# Shaping a minibinder for dTDP-4-dehydrorhamnose 3,5-epimerase

Target, the epimerase from the Patescibacteria group: MKFTETEISGVYIIEPEPKNDHRGYFERIYCLDEFNRKRINFKIAQMNRSLSFRKGTIRGIHMQKSPKSEDKLISCIQGAVFDVVIDLREESKTFGKWIGNTLSFENKKMVFVPKDVAHGTQSLQDNTVVQYPVSEFYSPELATGIRWNDPYFKITWPIQENVIVSDIDASWQLFSPHHEK

Starting binder, 72 residues: MAKKNSLKVRRIGDDVIISGSSDNHEAVAEFFRVYFRSLEAQGLLAGSRRRSSREIEELIEELDRLAEEIEQ

Folding the sequences together gives this model.
Amino acid sequence: MKFTETEISGVYIIEPEPKNDHRGYFERIYCLDEFNRKRINFKIAQMNRSLSFRKGTIRGIHMQKSPKSEDKLISCIQGAVFDVVIDLREESKTFGKWIGNTLSFENKKMVFVPKDVAHGTQSLQDNTVVQYPVSEFYSPELATGIRWNDPYFKITWPIQENVIVSDIDASWQLFSPHHEK
Amino acid sequence: MAKKNSLKVRRIGDDVIISGSSDNHEAVAEFFRVYFRSLEAQGLLAGSRRRSSREIEELIEELDRLAEEIEQ
Repeated sequence: MKFTETEISGVYIIEPEPKNDHRGYFERIYCLDEFNRKRINFKIAQMNRSLSFRKGTIRGIHMQKSPKSEDKLISCIQGAVFDVVIDLREESKTFGKWIGNTLSFENKKMVFVPKDVAHGTQSLQDNTVVQYPVSEFYSPELATGIRWNDPYFKITWPIQENVIVSDIDASWQLFSPHHEK
Repeated sequence: MAKKNSLKVRRIGDDVIISGSSDNHEAVAEFFRVYFRSLEAQGLLAGSRRRSSREIEELIEELDRLAEEIEQ
């Protein structure tokens, strides 16, 4: 797998390296040893899958808090998503920054999202399927999020009309960066 | 105060990484129309077919120009 670090430290774009023949291709999409060589201890605890029926569907922006914070490896296995990460690591030089890029079945790209980085997606096509292993068990008491349209981050989503979002994702508390004094 | 109209485009390999924001909604809408055209031209959406390298390059250059105009 090819790892390319983004401007947000510890966030990687990961490309599988397919071996092609007349039947199609074979590719490795997870390898603990390759992560360890990047000094990432990514051990899978759970694996999740979502289907979004309509393009423009936003899921997120989600994070699980300490002490059960999680790493994620995001793949789009059908259709395409605009994948967004927000750096919420208080000691990071990129704290409060977000980036977005496209993951699709065709481009095969994955995103590694380290602990304390929030993650969300907007589907770019109907019937889009996202699959992602995580390094920690789900703990609803520690689940938190950033509102998709939070005025502090001002995430620029590709589909701006007829956005579809759950009630929970539409109602996360607005971010306040000035709680610390 | 954060800088207004600071939509940024970066290339990492074949990826187009987007960050920032702008209150110029018309300019943002135009940017994403070209962004989708670039994804289609690259064959990165289901049902799309990869176009010529020249056409793809022109669309990516247009994205850079639109982002620079928004940043001004």

The site combines target strands, which carry F82 and I99 to T102, with nearby loops, which carry K109, L124 and T156 to Q160. The binder meets it with two strands, its first helix and adjoining loops. All structures and outcomes here are computed, not measured. Each variant is built on and compared with the current lead, initially the starting binder. Substitutions are always in the binder.

## 1. Y35G and F36P

Q: What happens when Y35G and F36P replace neighbouring aromatics in the first helix?

A: The pair is expected to reduce affinity sharply. In the lead, Y35 hydrogen-bonds to target T102, and F36 rests against target L124, P158 and I159. The variant has no reliably modelled binding arrangement. Both rings are gone, and glycine and proline tend to destabilize helices, so either substitution could be responsible.

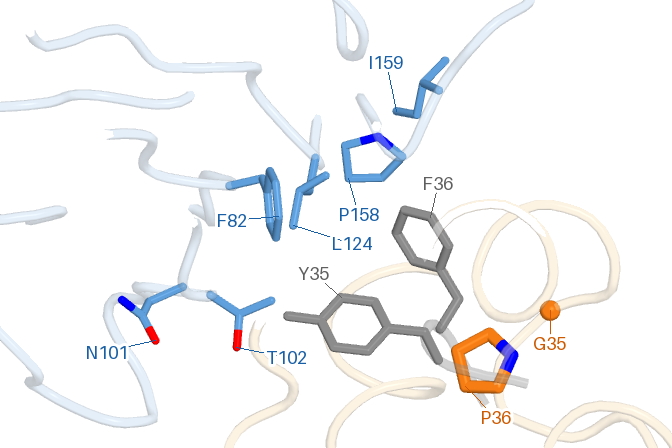
Y35G and F36P near target T102, L124, P158 and I159, with old side chains gray, new ones orange and target residues blue. Throughout, dashed lines are the polar contacts of just the one model drawn; only those that persist from model to model count as bonds in the text.

## 2. F32I

Q: How does F32I, one turn earlier in that helix, fare?

A: A large drop in affinity is expected. F32 lies against target T156, W157 and P158, whereas the isoleucine variant cannot be placed with confidence. Being greasy is apparently not enough: a shorter, branched side chain probably cannot cover this loop as a flat ring does.

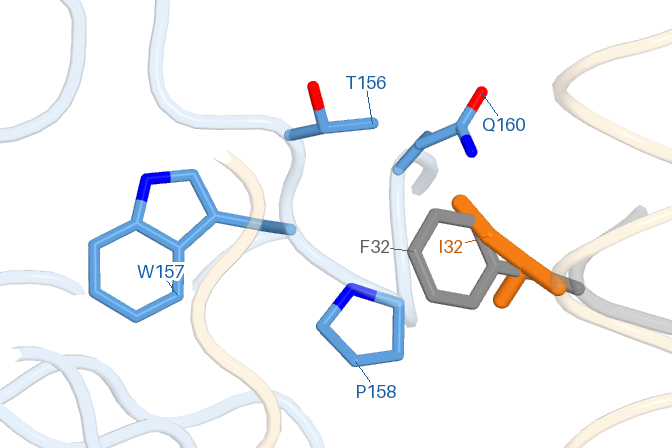
F32I, overlaid on the earlier pose, beside target T156, W157 and P158.

## 3. I12Y, D23E and A46Y

Q: What comes of combining I12Y, D23E and A46Y?

A: Together they are expected to reduce affinity greatly. I12, on the first strand, originally touches target T4. In the loops, A46 hydrogen-bonds through its backbone to target Q125, and D23 has no lasting partner. The new complex is too uncertain to read. Either bulky tyrosine might crowd the interface, but the three effects cannot be separated.

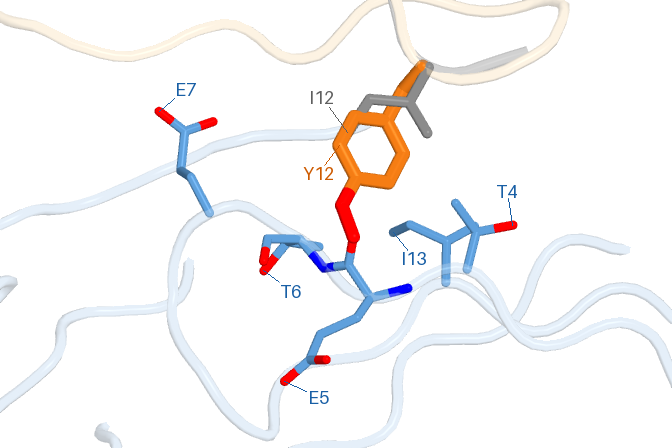
I12Y among target T4, T6 and I13.

## 4. L39S

Q: What does L39S do in the first helix?

A: It is expected to reduce affinity substantially. L39 sits against target T102, and with serine no dependable pose emerges. The small polar side chain probably gives up useful nonpolar packing and may also weaken the helix.

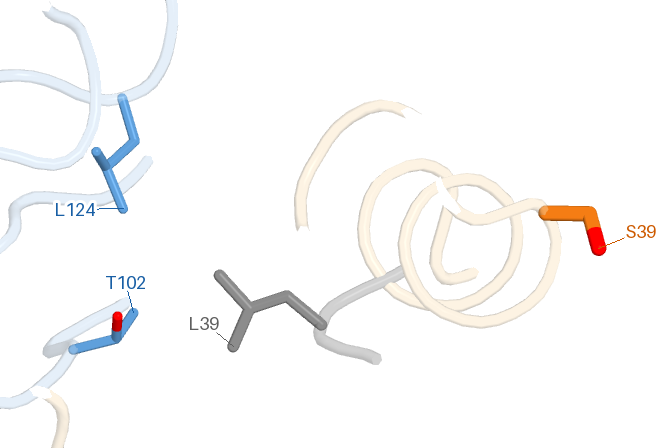
L39S, superimposed on the earlier pose, near target T102 and L124.

## 5. D15N

Q: What follows when D15N removes a charge from the second strand?

A: This substitution is expected to enhance affinity, and the variant becomes the current lead. D15 touches target I13 and forms a salt bridge with target K109. Asparagine keeps the I13 contact and hydrogen-bonds to K109, while the backbone of binder D14 gains its own bond to that lysine. A neutral amide may also sit more comfortably near the acidic target E15.

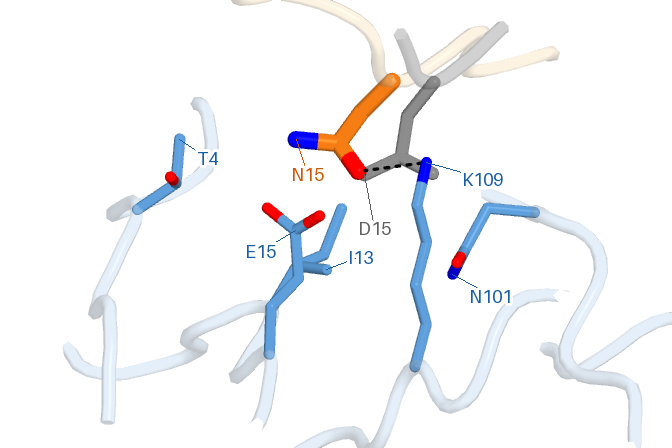
D15N with target I13, E15 and K109.

## 6. L44K

Q: What is the effect of L44K, in the loop after the first helix?

A: Affinity is expected to stay about the same, so the lead is retained. Like leucine, lysine touches target N107 and makes a backbone hydrogen bond to target S104. It also brings positive charge near target K109, and binder F36 and L45 lose contact with target I159 and Q125, respectively. The position seems tolerant, perhaps because its hydrogen bond needs no particular side chain.

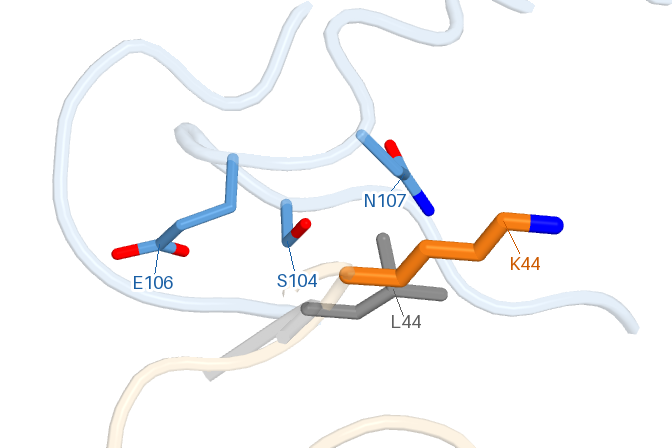
L44K beside target S104, E106 and N107.

## 7. F36D and Q42G

Q: How do the helix substitutions F36D and Q42G perform together?

A: They are expected to reduce affinity. Aspartate keeps none of the contacts F36 makes with target L124, P158 and I159, and binder L44 and L45 also lose their hold. Position 42 has no consistent target contact before or after. A charge facing a nonpolar patch is the likelier cause, although glycine could loosen the helix.

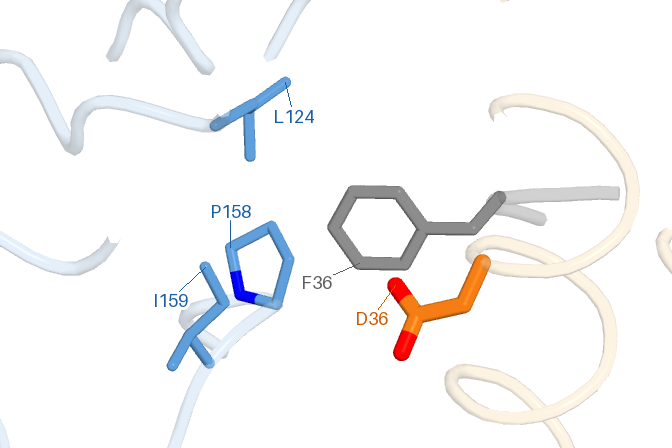
F36D facing target L124, P158 and I159.

## 8. V28H and G43H

Q: What about introducing two histidines, V28H and G43H?

A: Affinity is expected to fall steeply. Helix residue V28 only grazes target T156 and Q160. H28 presses against both and hydrogen-bonds to Q160 and the backbone of target W157. Loop position 43 merely brushes target E106 either way. These contacts do not explain the loss, a reminder that extra hydrogen bonds need not improve a design.

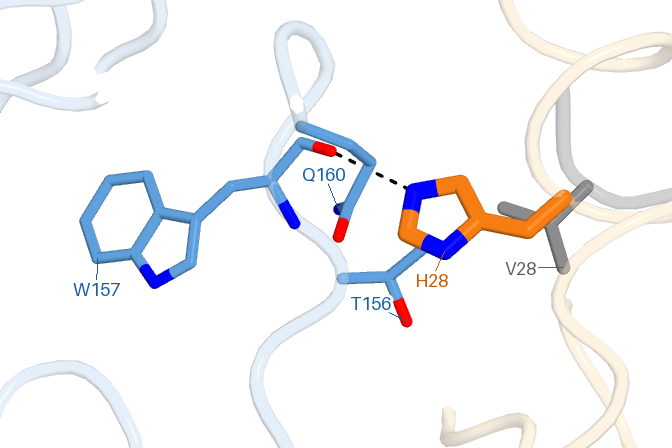
V28H with target T156, W157 and Q160.

## 9. G13E, F32Y and L45I

Q: Where does the combination of G13E, F32Y and L45I take the design?

A: It is expected to enhance affinity greatly, and all three substitutions enter the current lead. In the turn between the strands, G13 has no regular partner, but E13 forms a salt bridge with target K2 and touches target T4. Y32 preserves the ring's packing on target T156, W157 and P158 and adds hydrogen bonds to the side chain and backbone of T156. I45 touches target Q125, as leucine does.

Elsewhere, binder D23 gains a salt bridge with target K154, binder G20 switches its backbone bond from target T156 to W98, and binder L44 and A46 each lose a backbone bond. The new polar contacts plausibly help, but no substitution can be credited alone.

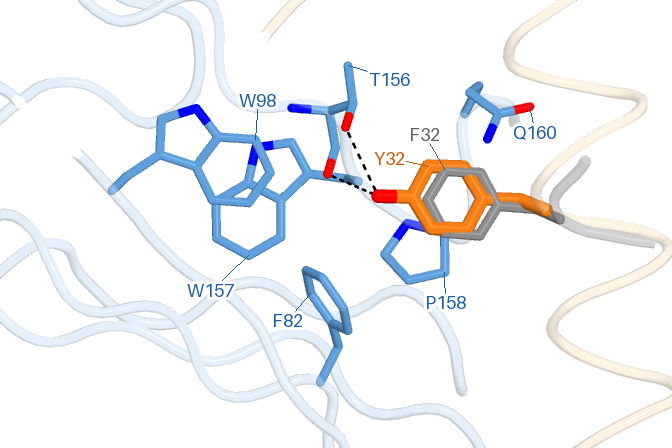
F32Y against target T156, W157 and P158.

## 10. D23Y, Y35F and L44H

Q: What results from D23Y, Y35F and L44H?

A: A marked reduction in affinity is expected. Y23 trades the salt bridge with target K154 for a hydrogen bond and packing. F35 still touches target F82 and reaches P158, but lacks the hydroxyl that bonds to target T102. H44 keeps contact with target N107 and exchanges target E106 for a hydrogen bond to S104. The lost hydroxyl and charge are both plausible causes.

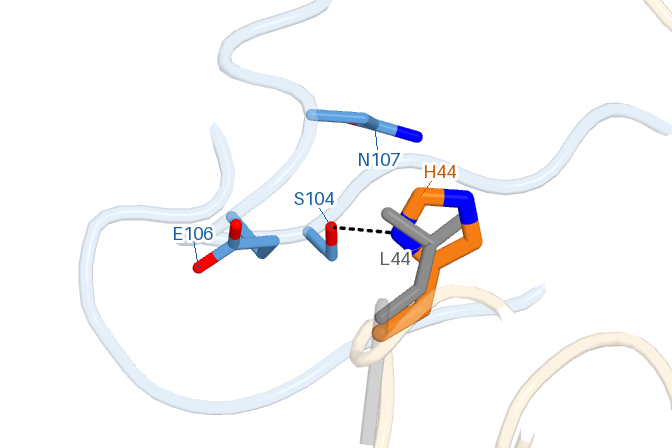
L44H near target S104, E106 and N107.

## 11. A29S

Q: What does the small helix substitution A29S do?

A: It is expected to reduce affinity. Alanine and serine both only skim target Q160, and the contacts that shift elsewhere, mostly gains, offer no clear explanation. Serine's weaker preference for helices is one possibility.

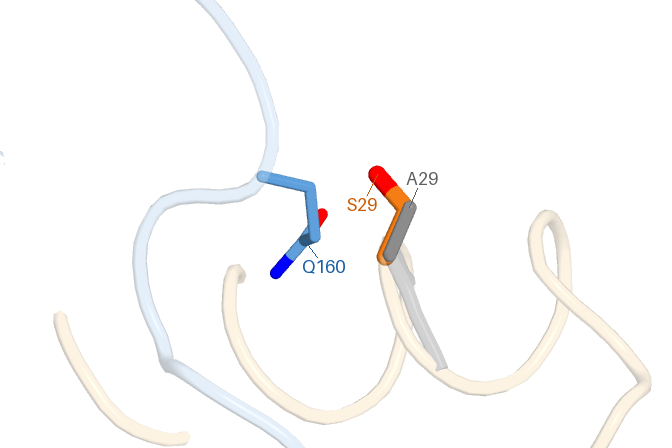
A29S next to target Q160.

## 12. L44A and D64F

Q: How does L44A paired with D64F compare with the lead?

A: The pair is expected to enhance affinity, and both substitutions are carried forward. L44 touches target E106 and N107. A44 keeps N107 and restores the backbone bond to target S104. Binder Y35 and G20 gain bonds to target T102 and T156, respectively, and the backbone bond of binder A46 moves from target Q125 to E106. Binder Y32 loses one of its bonds to T156.

Alanine may let the loop settle closer. Position 64, in the second helix, has no sustained target contact in either form, but an indirect contribution cannot be excluded.

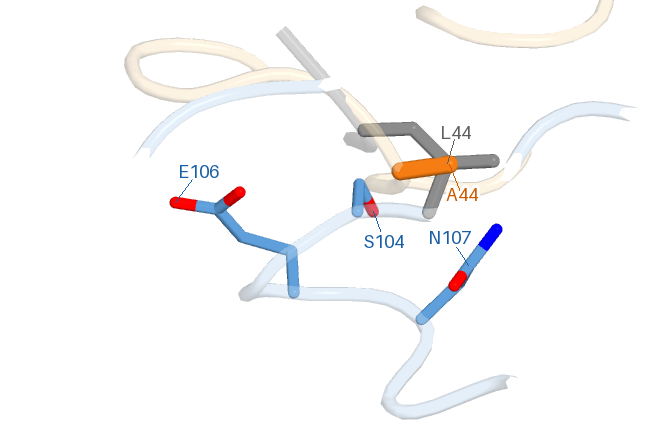
L44A alongside target S104, E106 and N107.

## 13. Y35L

Q: What happens with Y35L alone?

A: Lower affinity is expected. Y35 lies against target F82 and hydrogen-bonds to both the side chain and backbone of target T102. Leucine maintains none of these contacts. The position appears to benefit from tyrosine's combination of a ring and a polar tip, consistent with the earlier glycine and phenylalanine variants.

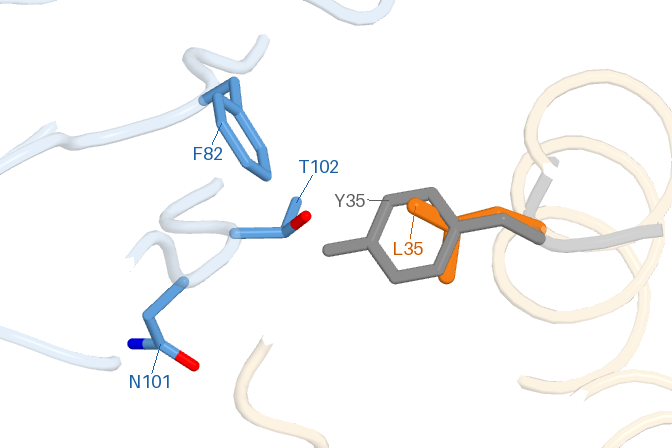
Y35L near target F82 and T102.

## 14. N15S and L39Y

Q: What do N15S and L39Y do together?

A: They are expected to reduce affinity considerably. S15 keeps the hydrogen bond to target K109 but no longer touches target I13, while Y39 contacts target T102 as leucine does. Nearby, binder I17 loses target T6 and I13, and binder E13 approaches the like-charged target E15. The strands may be less well seated, though the tyrosine could also be responsible.

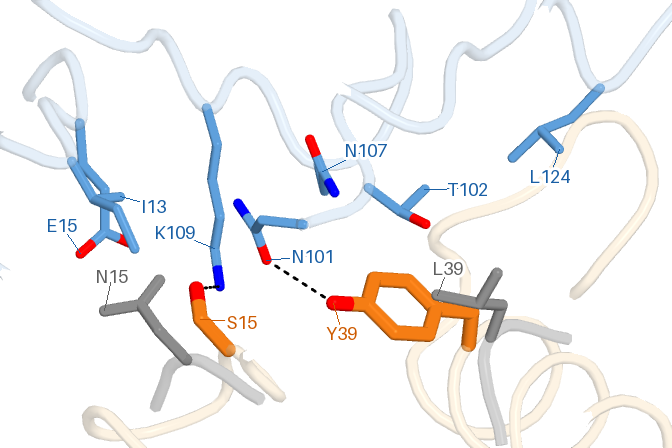
N15S and L39Y with target I13, E15, T102 and K109.

## 15. S21V and L39Y

Q: And when L39Y is paired with S21V?

A: Here the expected loss of affinity is large. Loop residue 21 touches target K154 as either serine or valine, and Y39 adds target S104 to its T102 contact. Nothing in these contacts accounts for the decline. Both variants containing L39Y fare poorly, suggesting that the ring fits badly, but it is never tested alone.

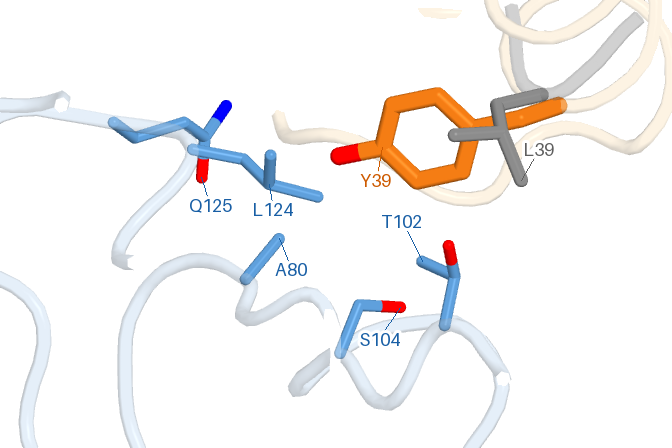
L39Y beside target T102, S104 and L124.

## 16. N15F, I18Y and Y35A

Q: What is the outcome of N15F, I18Y and Y35A?

A: The trio is expected to reduce affinity severely, and no trustworthy complex is obtained. In the lead, N15 bonds to target K109, and Y35 bonds to target T102. I18 touches target F82 and pairs backbone to backbone with target G100. Removing two polar anchors while enlarging a strand residue offers several possible causes.

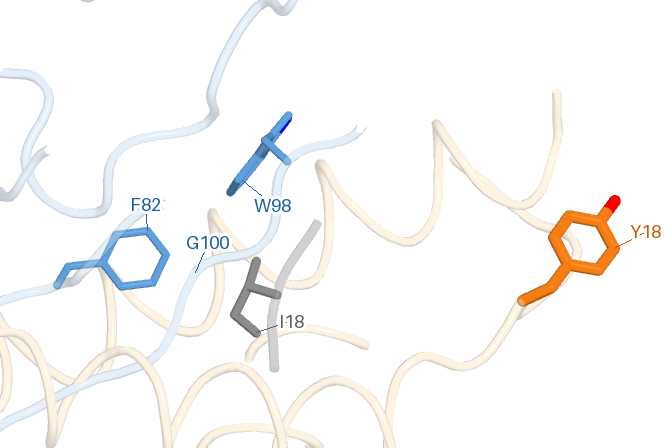
I18Y, placed on the earlier pose, near target F82, W98 and G100.

## 17. D23I

Q: What does the loop substitution D23I change?

A: It is expected to reduce affinity strongly. D23 no longer has a persistent target contact in this lead, and isoleucine makes none either. However, binder I17 loses target T6, binder Y32 loses target W157, and binder G20 loses its bond to target T156. Aspartate may help shape the loop, an indirect role compatible with the poor showing of the variants containing D23E and D23Y.

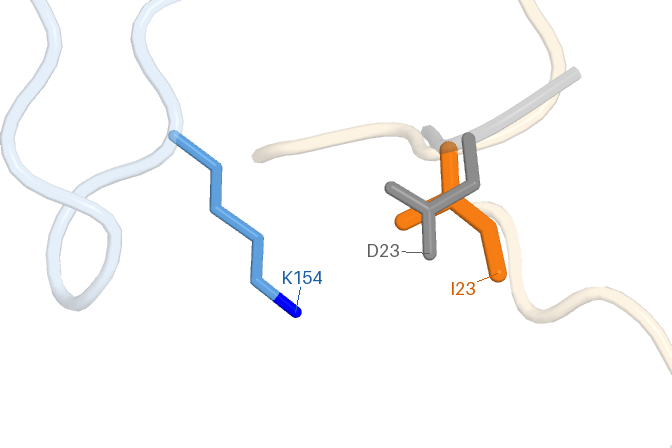
D23I near target K154.

## The resulting design

The best design is variant 12, carrying G13E, D15N, F32Y, L44A, L45I and D64F. Its interface is confidently modelled, and it is expected to enhance affinity greatly relative to the starting binder.

Final sequence: MAKKNSLKVRRIEDNVIISGSSDNHEAVAEFYRVYFRSLEAQGAIAGSRRRSSREIEELIEELFRLAEEIEQ

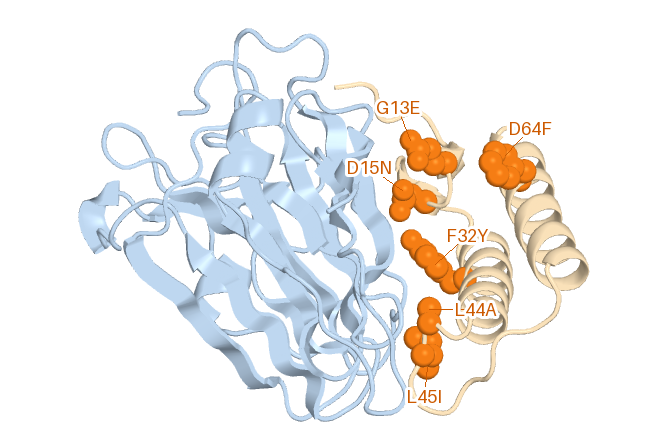
The whole final complex, with the target pale blue, the binder pale orange and side chains that differ from the start as orange spheres.

## What this target wants

The predictions favor three aromatics on the binder's first helix: a ring at 32, tyrosine in the best design, over target T156 to P158; tyrosine at 35 for target F82 and T102; and phenylalanine at 36 for target L124 and P158. Leucine, a medium-sized nonpolar residue, is preferred at 39.

Along the strands, the models favor asparagine over aspartate at binder position 15, facing target K109, and retain I17 and I18 against the target's sheet. Binder E13, pairing with target K2, and the small A44 both appear in improved variants, though neither is isolated.

The predictions argue against removing the helix's rings, putting charge at 36, or using serine at 29 or 39. They also favor keeping D23, even without a direct contact. Added bulk at 12, 18, 28 or 39 deserves caution, although that evidence comes only from combined substitutions.